The target is a protein from the fungal family Botryosphaeriaceae, annotated for cell wall beta-glucan synthesis. The site is a set of beta strands and adjoining loops, mixing aromatic, aliphatic and polar side chains.

Target sequence: MYFPTTTLLTGLIASLAAVASAQSGNPITVPAAKQINPAGKPFDIKWEPTTDGKVSLTLWKGATTNLQNITNIAENIDNSGTYTWTPPKSLAKAADYAVKLDAADGSFQYSSQFEISEA

Starting binder, a 126-residue nanobody: DVQLVESGGGLVQAGGSLRVSCAASGRTIGLEPMGWFRQAPGKEREFVAAIMRNFRNTYYADSVKGRFTISRDSAKNTVYLQMNSLKPEDTAVYYCAAVDPRRSGNVNEKDGYTYWGQGTQVTVSS

A model of the two together, with the target as the first chain:
């Protein structure tokens, strides 16, 4: 006696709800929000690489209504996820700095705001 | 509080050149990137070119690379699009656009742009 085994494989309907580009744009993880970095002392800028090609880093300051590019950090560097930067001693002490990353594919993003302190 | 005004559109024969301009006024500090999109009849608005303030980083749609050049005059808060070797397929309304300060995104994503001009018509006759 033989059983008809209809293994009803429930087609797993993976409703792909999350096709969000959650990590596009090389998310910057350092400097963290409110991180304090003395002028003249090196620290590592860190991000999670998500794009092919080179990246560029710039320093910005101010609120969204008065955001200003302050200086260039690095032009067209390898997208390794890290870059050691020494903030110039001439930078004003302030807590509203942000690093911007521009990628070769046209993606761009800002870090959280952080502080540059006196050395 | 930000206004973008395009100018320089017109009628040109295929193979010709045209330069369109975008003047920005108001709270323009921190607007980055600035770029150009275009919309032909019956089509969606598509990315053409964008420029970052730093390092003169420029970005182009594949369909215009080598023919179009975007540039910026920071002193006048003006962005230009030089269009050479024009084709009938380049016929469209050209829109200038800018991204709000501190926004993250991609230069080619129209939904990331906050400010738009009213557009300037470019018509390329065969």
């Amino acid at each position: 006696m033989y059983f008809p085994t209809t293994t009803l494989l429930t087609g797993l309907i993976a409703s792909l709800a999350a096709v969000a580009s959650a990590q596009s744009g090389n998310p910057i993880t350092v400097p963290a929000a409110k991180q304090i970095n003395p002028a003249g002392k090196p620290f590592d800028i860190k991000w999670e690489p998500t794009t092919d090609g080179k990246v560029s880093l710039t320093l910005w300051k101010g609120a969204t209504t008065n955001l200003q590019n302050i200086t260039n950090i690095a032009e067209n560097i390898d997208n390794s996820g890290t870059y050691t930067w020494t903030p110039p001693k001439s930078l004003a002490k302030a807590a509203d700095y942000a690093v911007k990353l521009d990628a070769a594919d046209g993606s761009f993003q800002y870090s959280s705001q952080f502080e540059i302190s006196e050395a | 509080d930000v206004q973008l005004v395009e100018s320089g559109g017109g009628l040109v024969q295929a193979g010709g050149s045209l330069r369109v301009s975008c003047a920005a006024s108001g709270r323009t500090i921190g607007l980055e990137p600035m770029g150009w999109f275009r919309q032909a009849p019956g089509k969606e608005r598509e990315f053409v070119a964008a420029i970052m303030r730093n390092f003169r980083n420029t970005y182009y749609a594949d369909s215009v690379k080598g023919r179009f050049t975007i540039s910026r005059d920071s002193a006048k808060n003006t962005v230009y699009l030089q269009m050479n070797s024009l084709k009938p397929e380049d016929t469209a309304v050209y829109y200038c656009a800018a991204v709000d300060p501190r926004r993250s995104g991609n230069v080619n994503e129209k939904d990331g742009y906050t400010y738009w001009g009213q557009g300037t018509q470019v018509t390329v006759s065969s």

Numbering runs sequentially along each chain, not by an antibody scheme. All structures and outcomes here are computed predictions rather than measurements.

## Round 1: R102G

Q: Is R102G better, worse or the same as the starting design for binding the target?

A: Better, by prediction, so it becomes the running best. This CDR3 arginine lies against target T64, L67, Y110 and Q113 and hydrogen-bonds to the S111 backbone. Glycine trades all that for a backbone hydrogen bond to target Y110, while binder P101 gains contact with target W60. Shedding the long side chain may let the loop settle closer.

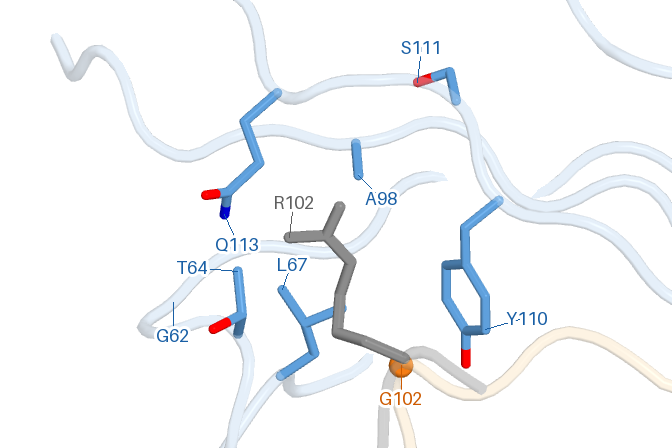
R102G near target L67, Y110 and Q113, with the old side chain gray, the new residue orange and the target blue. In every panel, a dashed line is a polar contact in that particular model; some don't hold up in repeat predictions, and the text doesn't count them.

## Round 2: G105D

Q: Does G105D give the target a stronger partner than the running best?

A: No, a far weaker one is predicted. This CDR3 position keeps its backbone hydrogen bond with target F108, but now presses an aspartate against that residue, and binder G102 loses its bond to target Y110. There may be little room for a side chain here.

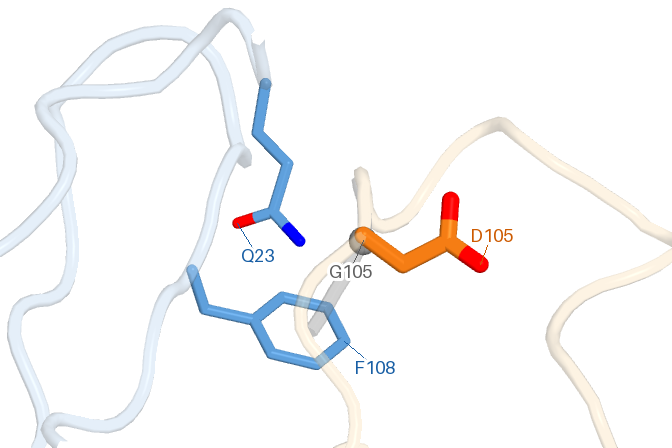
G105D with target Q23 and F108.

## Round 3: P33L

Q: Would P33L bind better or worse than the running best?

A: Worse, as modelled. In CDR1, proline and leucine both touch target F108, but binder Y59 loses its hydrogen bond to the target A103 backbone. The larger, more flexible leucine may nudge its neighbours out of place.

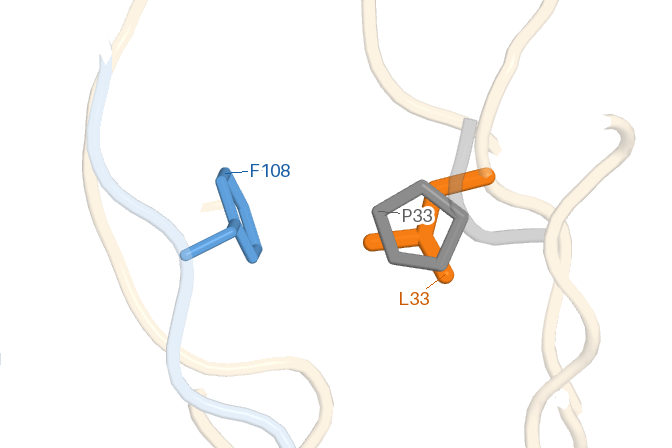
P33L beside target F108.

## Round 4: F55L

Q: Does F55L affect binding?

A: It doesn't appear to in the prediction, so it is not kept. The CDR2 phenylalanine covers target S56, T58, N72, A74 and E75. Leucine reaches only T58, N72 and E75, suggesting that the ring's extra coverage adds little.

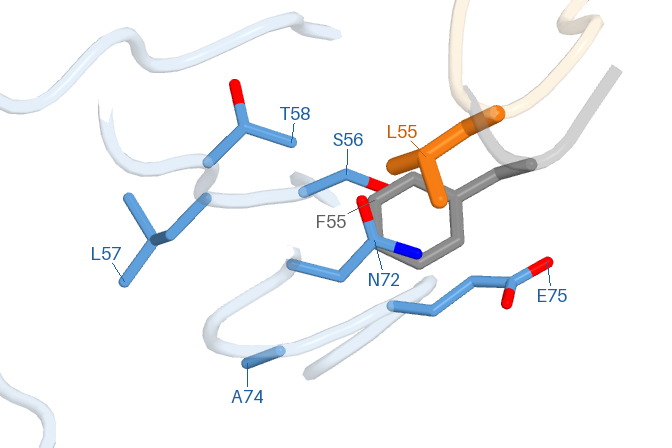
F55L with target S56, T58, N72, A74 and E75.

## Round 5: R27T, N54F, G105N

Q: Would R27T, N54F and G105N together make the binder better?

A: Probably not; the model looks far worse. In CDR1, threonine loses the arginine's faint contact with target T65 and N66. In CDR2, phenylalanine replaces hydrogen bonds to target N69 and N72 with packing. Binder N105 presses on target F108 as aspartate did, which makes it a suspect, though no swap is isolated.

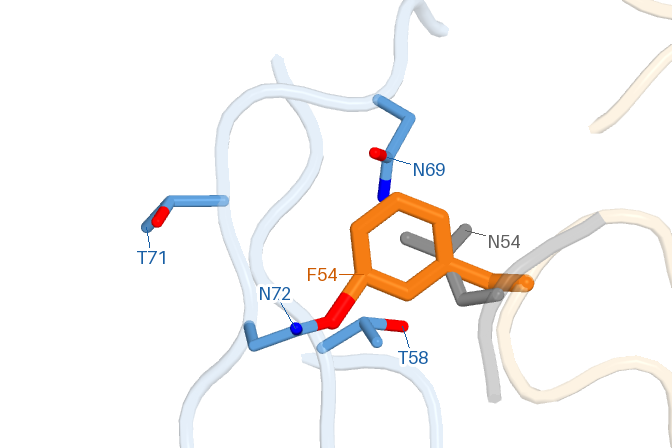
N54F with target T58, N69, T71 and N72.

## Round 6: P101M

Q: Following P101M, how does the binder compare with the running best?

A: It is predicted to bind far worse. Methionine meets target W60 and L67, as this CDR3 proline does, but binder G102 loses its hydrogen bond to target Y110. A longer side chain may displace the loop despite suiting the hydrophobic surface.

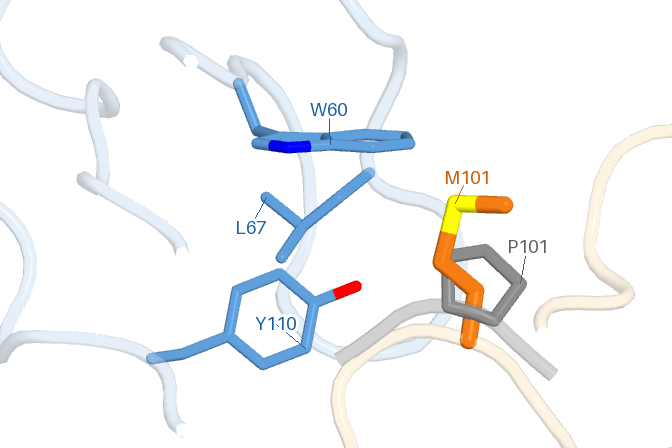
P101M with target W60, L67 and Y110.

## Round 7: V107H

Q: Is V107H better, worse or the same as the running best?

A: Far worse, by prediction. Histidine keeps this CDR3 valine's contacts with target G106 and F108 and adds a hydrogen bond to the G106 backbone. The contacts don't explain the drop, though a polar ring may suit F108 less well than compact valine.

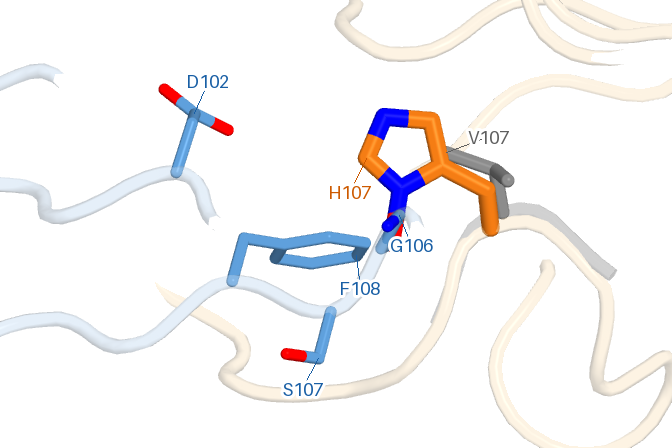
V107H with target D102, G106, S107 and F108.

## Round 8: P101E

Q: Does P101E give the target a stronger partner?

A: No, a far weaker one is expected. Glutamate keeps target L67 and reaches N66, but loses the proline's contact with W60. A charged group is probably a poor match for this hydrophobic patch. The running best still carries only R102G.

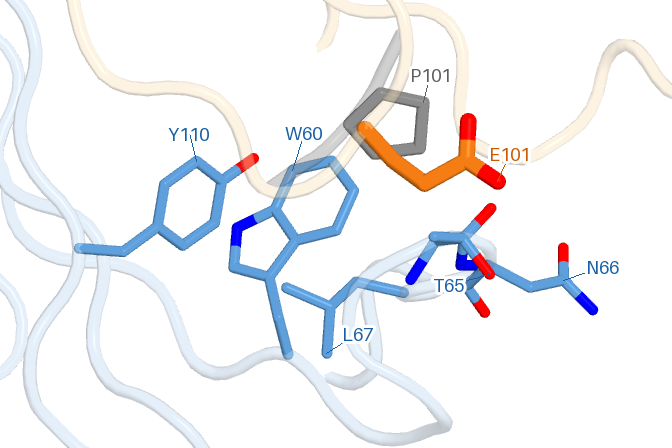
P101E with target W60, N66 and L67.

## Round 9: I29S, F55L, P101A

Q: Would a variant with I29S, F55L and P101A bind better or worse than the running best?

A: Better, as modelled, and all three swaps carry forward. In CDR1, serine replaces packing against target Q68 with a hydrogen bond. Alanine keeps the contacts with target W60 and L67 and adds a backbone hydrogen bond with L67; unlike proline, it has a backbone NH to offer. Leucine covers just target T58 and E75. Since F55L alone is neutral, the gain plausibly involves the other swaps, but their shares cannot be separated.

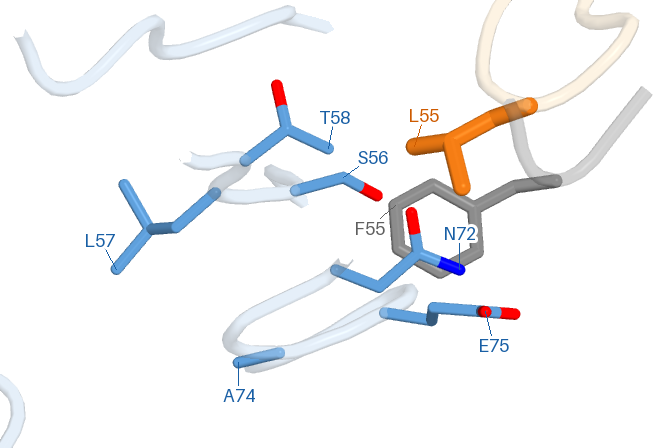
F55L among target S56, T58, N72, A74 and E75.

## Round 10: N54V

Q: Does N54V affect binding?

A: It seems to: predicted binding improves, and valine joins the running best. By now this CDR2 asparagine merely rests against target N69, with no hydrogen bond. Valine keeps that contact and adds target W60, whose ring probably favors a nonpolar neighbour.

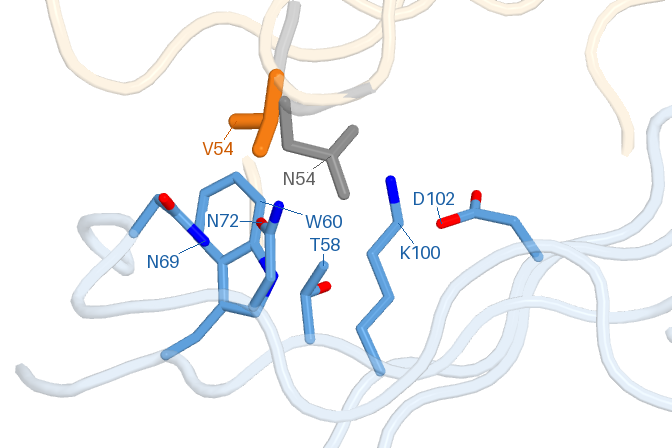
N54V with target T58, W60, N69 and N72.

## Round 11: G105R

Q: Would G105R make the binder better?

A: Probably not; the model looks worse. Arginine keeps the backbone bond with target F108 and adds packing against it. Acidic and basic replacements have now each lost alone, and a neutral one in combination, which points to a need for glycine's small size or backbone freedom.

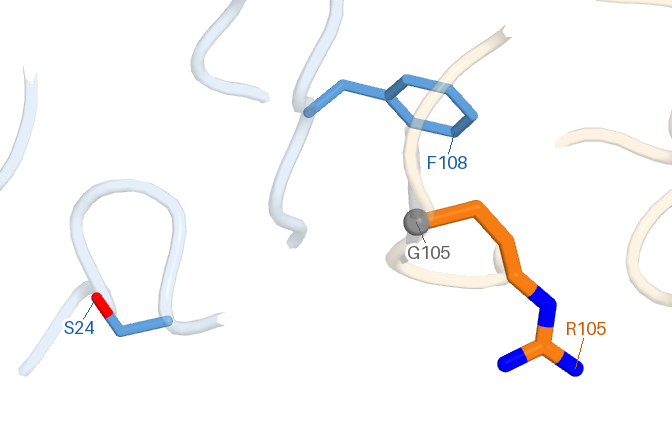
G105R with target S24 and F108.

## Round 12: D111T

Q: Following D111T, how does the binder compare with the running best?

A: It is predicted to bind comparably, and aspartate stays. Neither residue at this CDR3 position makes lasting contact with the target, which probably explains the indifference.

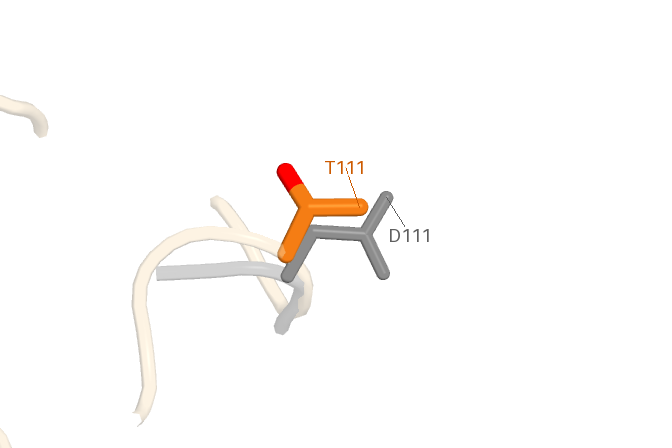
D111T, with no target residue close enough to draw.

## Round 13: E32D, S104E, N106S

Q: Is the combination of E32D, S104E and N106S better, worse or the same?

A: Far worse, by prediction. In CDR1, aspartate keeps the contact with target W60 and the salt bridge to K100, but sits near the like charge of target D102. In CDR3, glutamate loses the serine's hydrogen bond to the target Y110 backbone, and binder S106 only grazes target G106 and S107, where asparagine nestled. Binder A101 also loses its backbone bonds with target N66 and L67. Any of these changes could contribute.

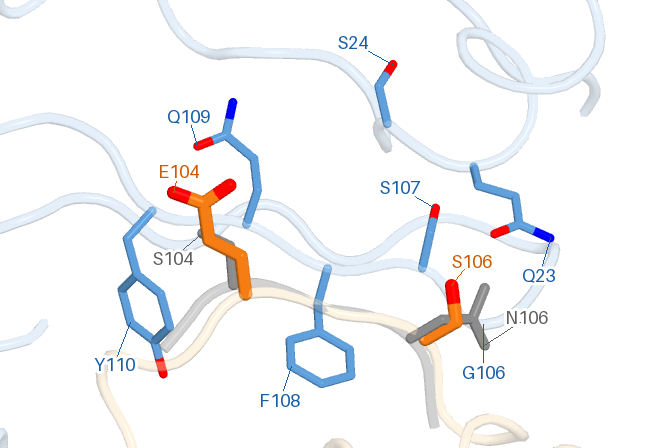
S104E and N106S with target G106 through Y110.

## Round 14: G30S, D100Q, T114N

Q: Do G30S, D100Q and T114N give the target a stronger partner?

A: No, an equivalent one is predicted, so none is kept. Binder S30 in CDR1 and Q100 in CDR3 each hydrogen-bond to target N66, where their predecessors only skim that loop. Binder position 114 stays out of contact. Meanwhile binder R27 stops packing against target N66, perhaps offsetting the new bonds.

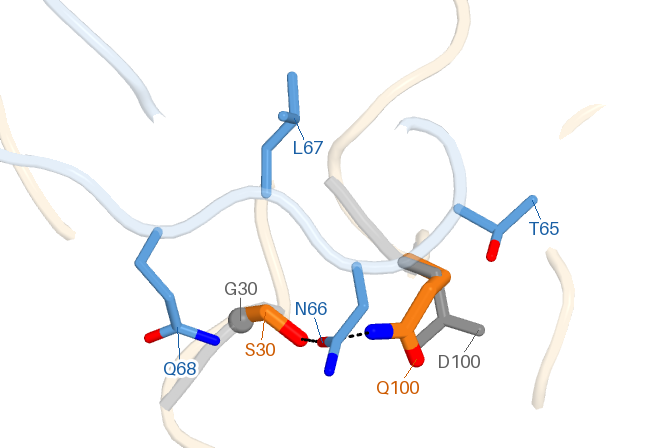
G30S and D100Q with target T65, N66, L67 and Q68.

## Round 15: G30S

Q: Would G30S alone bind better or worse than the running best?

A: Neither; it is modelled as about the same, and glycine stays. Serine again turns a glancing contact into packing and a hydrogen bond with target N66. That bond may do little more than replace one with water.

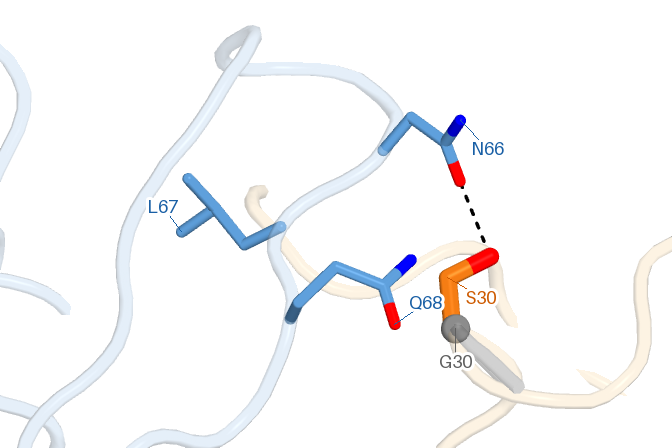
G30S with target N66, L67 and Q68.

## The overall best

The best design carries I29S, N54V, F55L, P101A and R102G. It is predicted to bind far better than the start, with a confidently modelled interface.

Final sequence: DVQLVESGGGLVQAGGSLRVSCAASGRTSGLEPMGWFRQAPGKEREFVAAIMRVLRNTYYADSVKGRFTISRDSAKNTVYLQMNSLKPEDTAVYYCAAVDAGRSGNVNEKDGYTYWGQGTQVTVSS

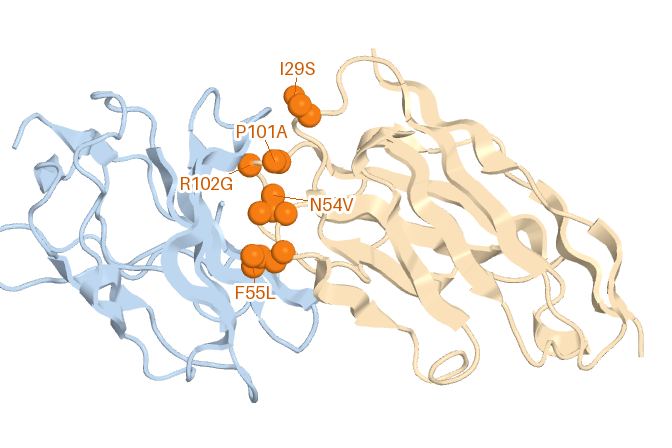
The final complex, target pale blue and binder pale orange, with side chains that differ from the start as orange spheres.

## What this target wants

The predictions favor a CDR3 that brings its backbone close to the target. Binder A101 bonds with target N66 and L67, binder G102 and S104 with target Y110, binder G105 with target F108, and binder V107 with target G106. Small residues suit this loop: glycine at 102 and 105, alanine at 101 and valine at 107.

Around it, the favored design sets binder P33 and M52 against target F108, and compact, nonpolar V54 against target W60. Binder position 55 accepts leucine or phenylalanine. Polar links join binder E32 to target K100, binder S29 to target Q68, and binder Y59 to the target A103 backbone, though none of these positions is tested alone.

In the binder, the predictions argue against a side chain at 105, long or charged residues at 101, histidine at 107 and leucine at 33. Extra side-chain hydrogen bonds to target N66 bring no evident gain, so preserving the close backbone fit appears more useful than adding contacts.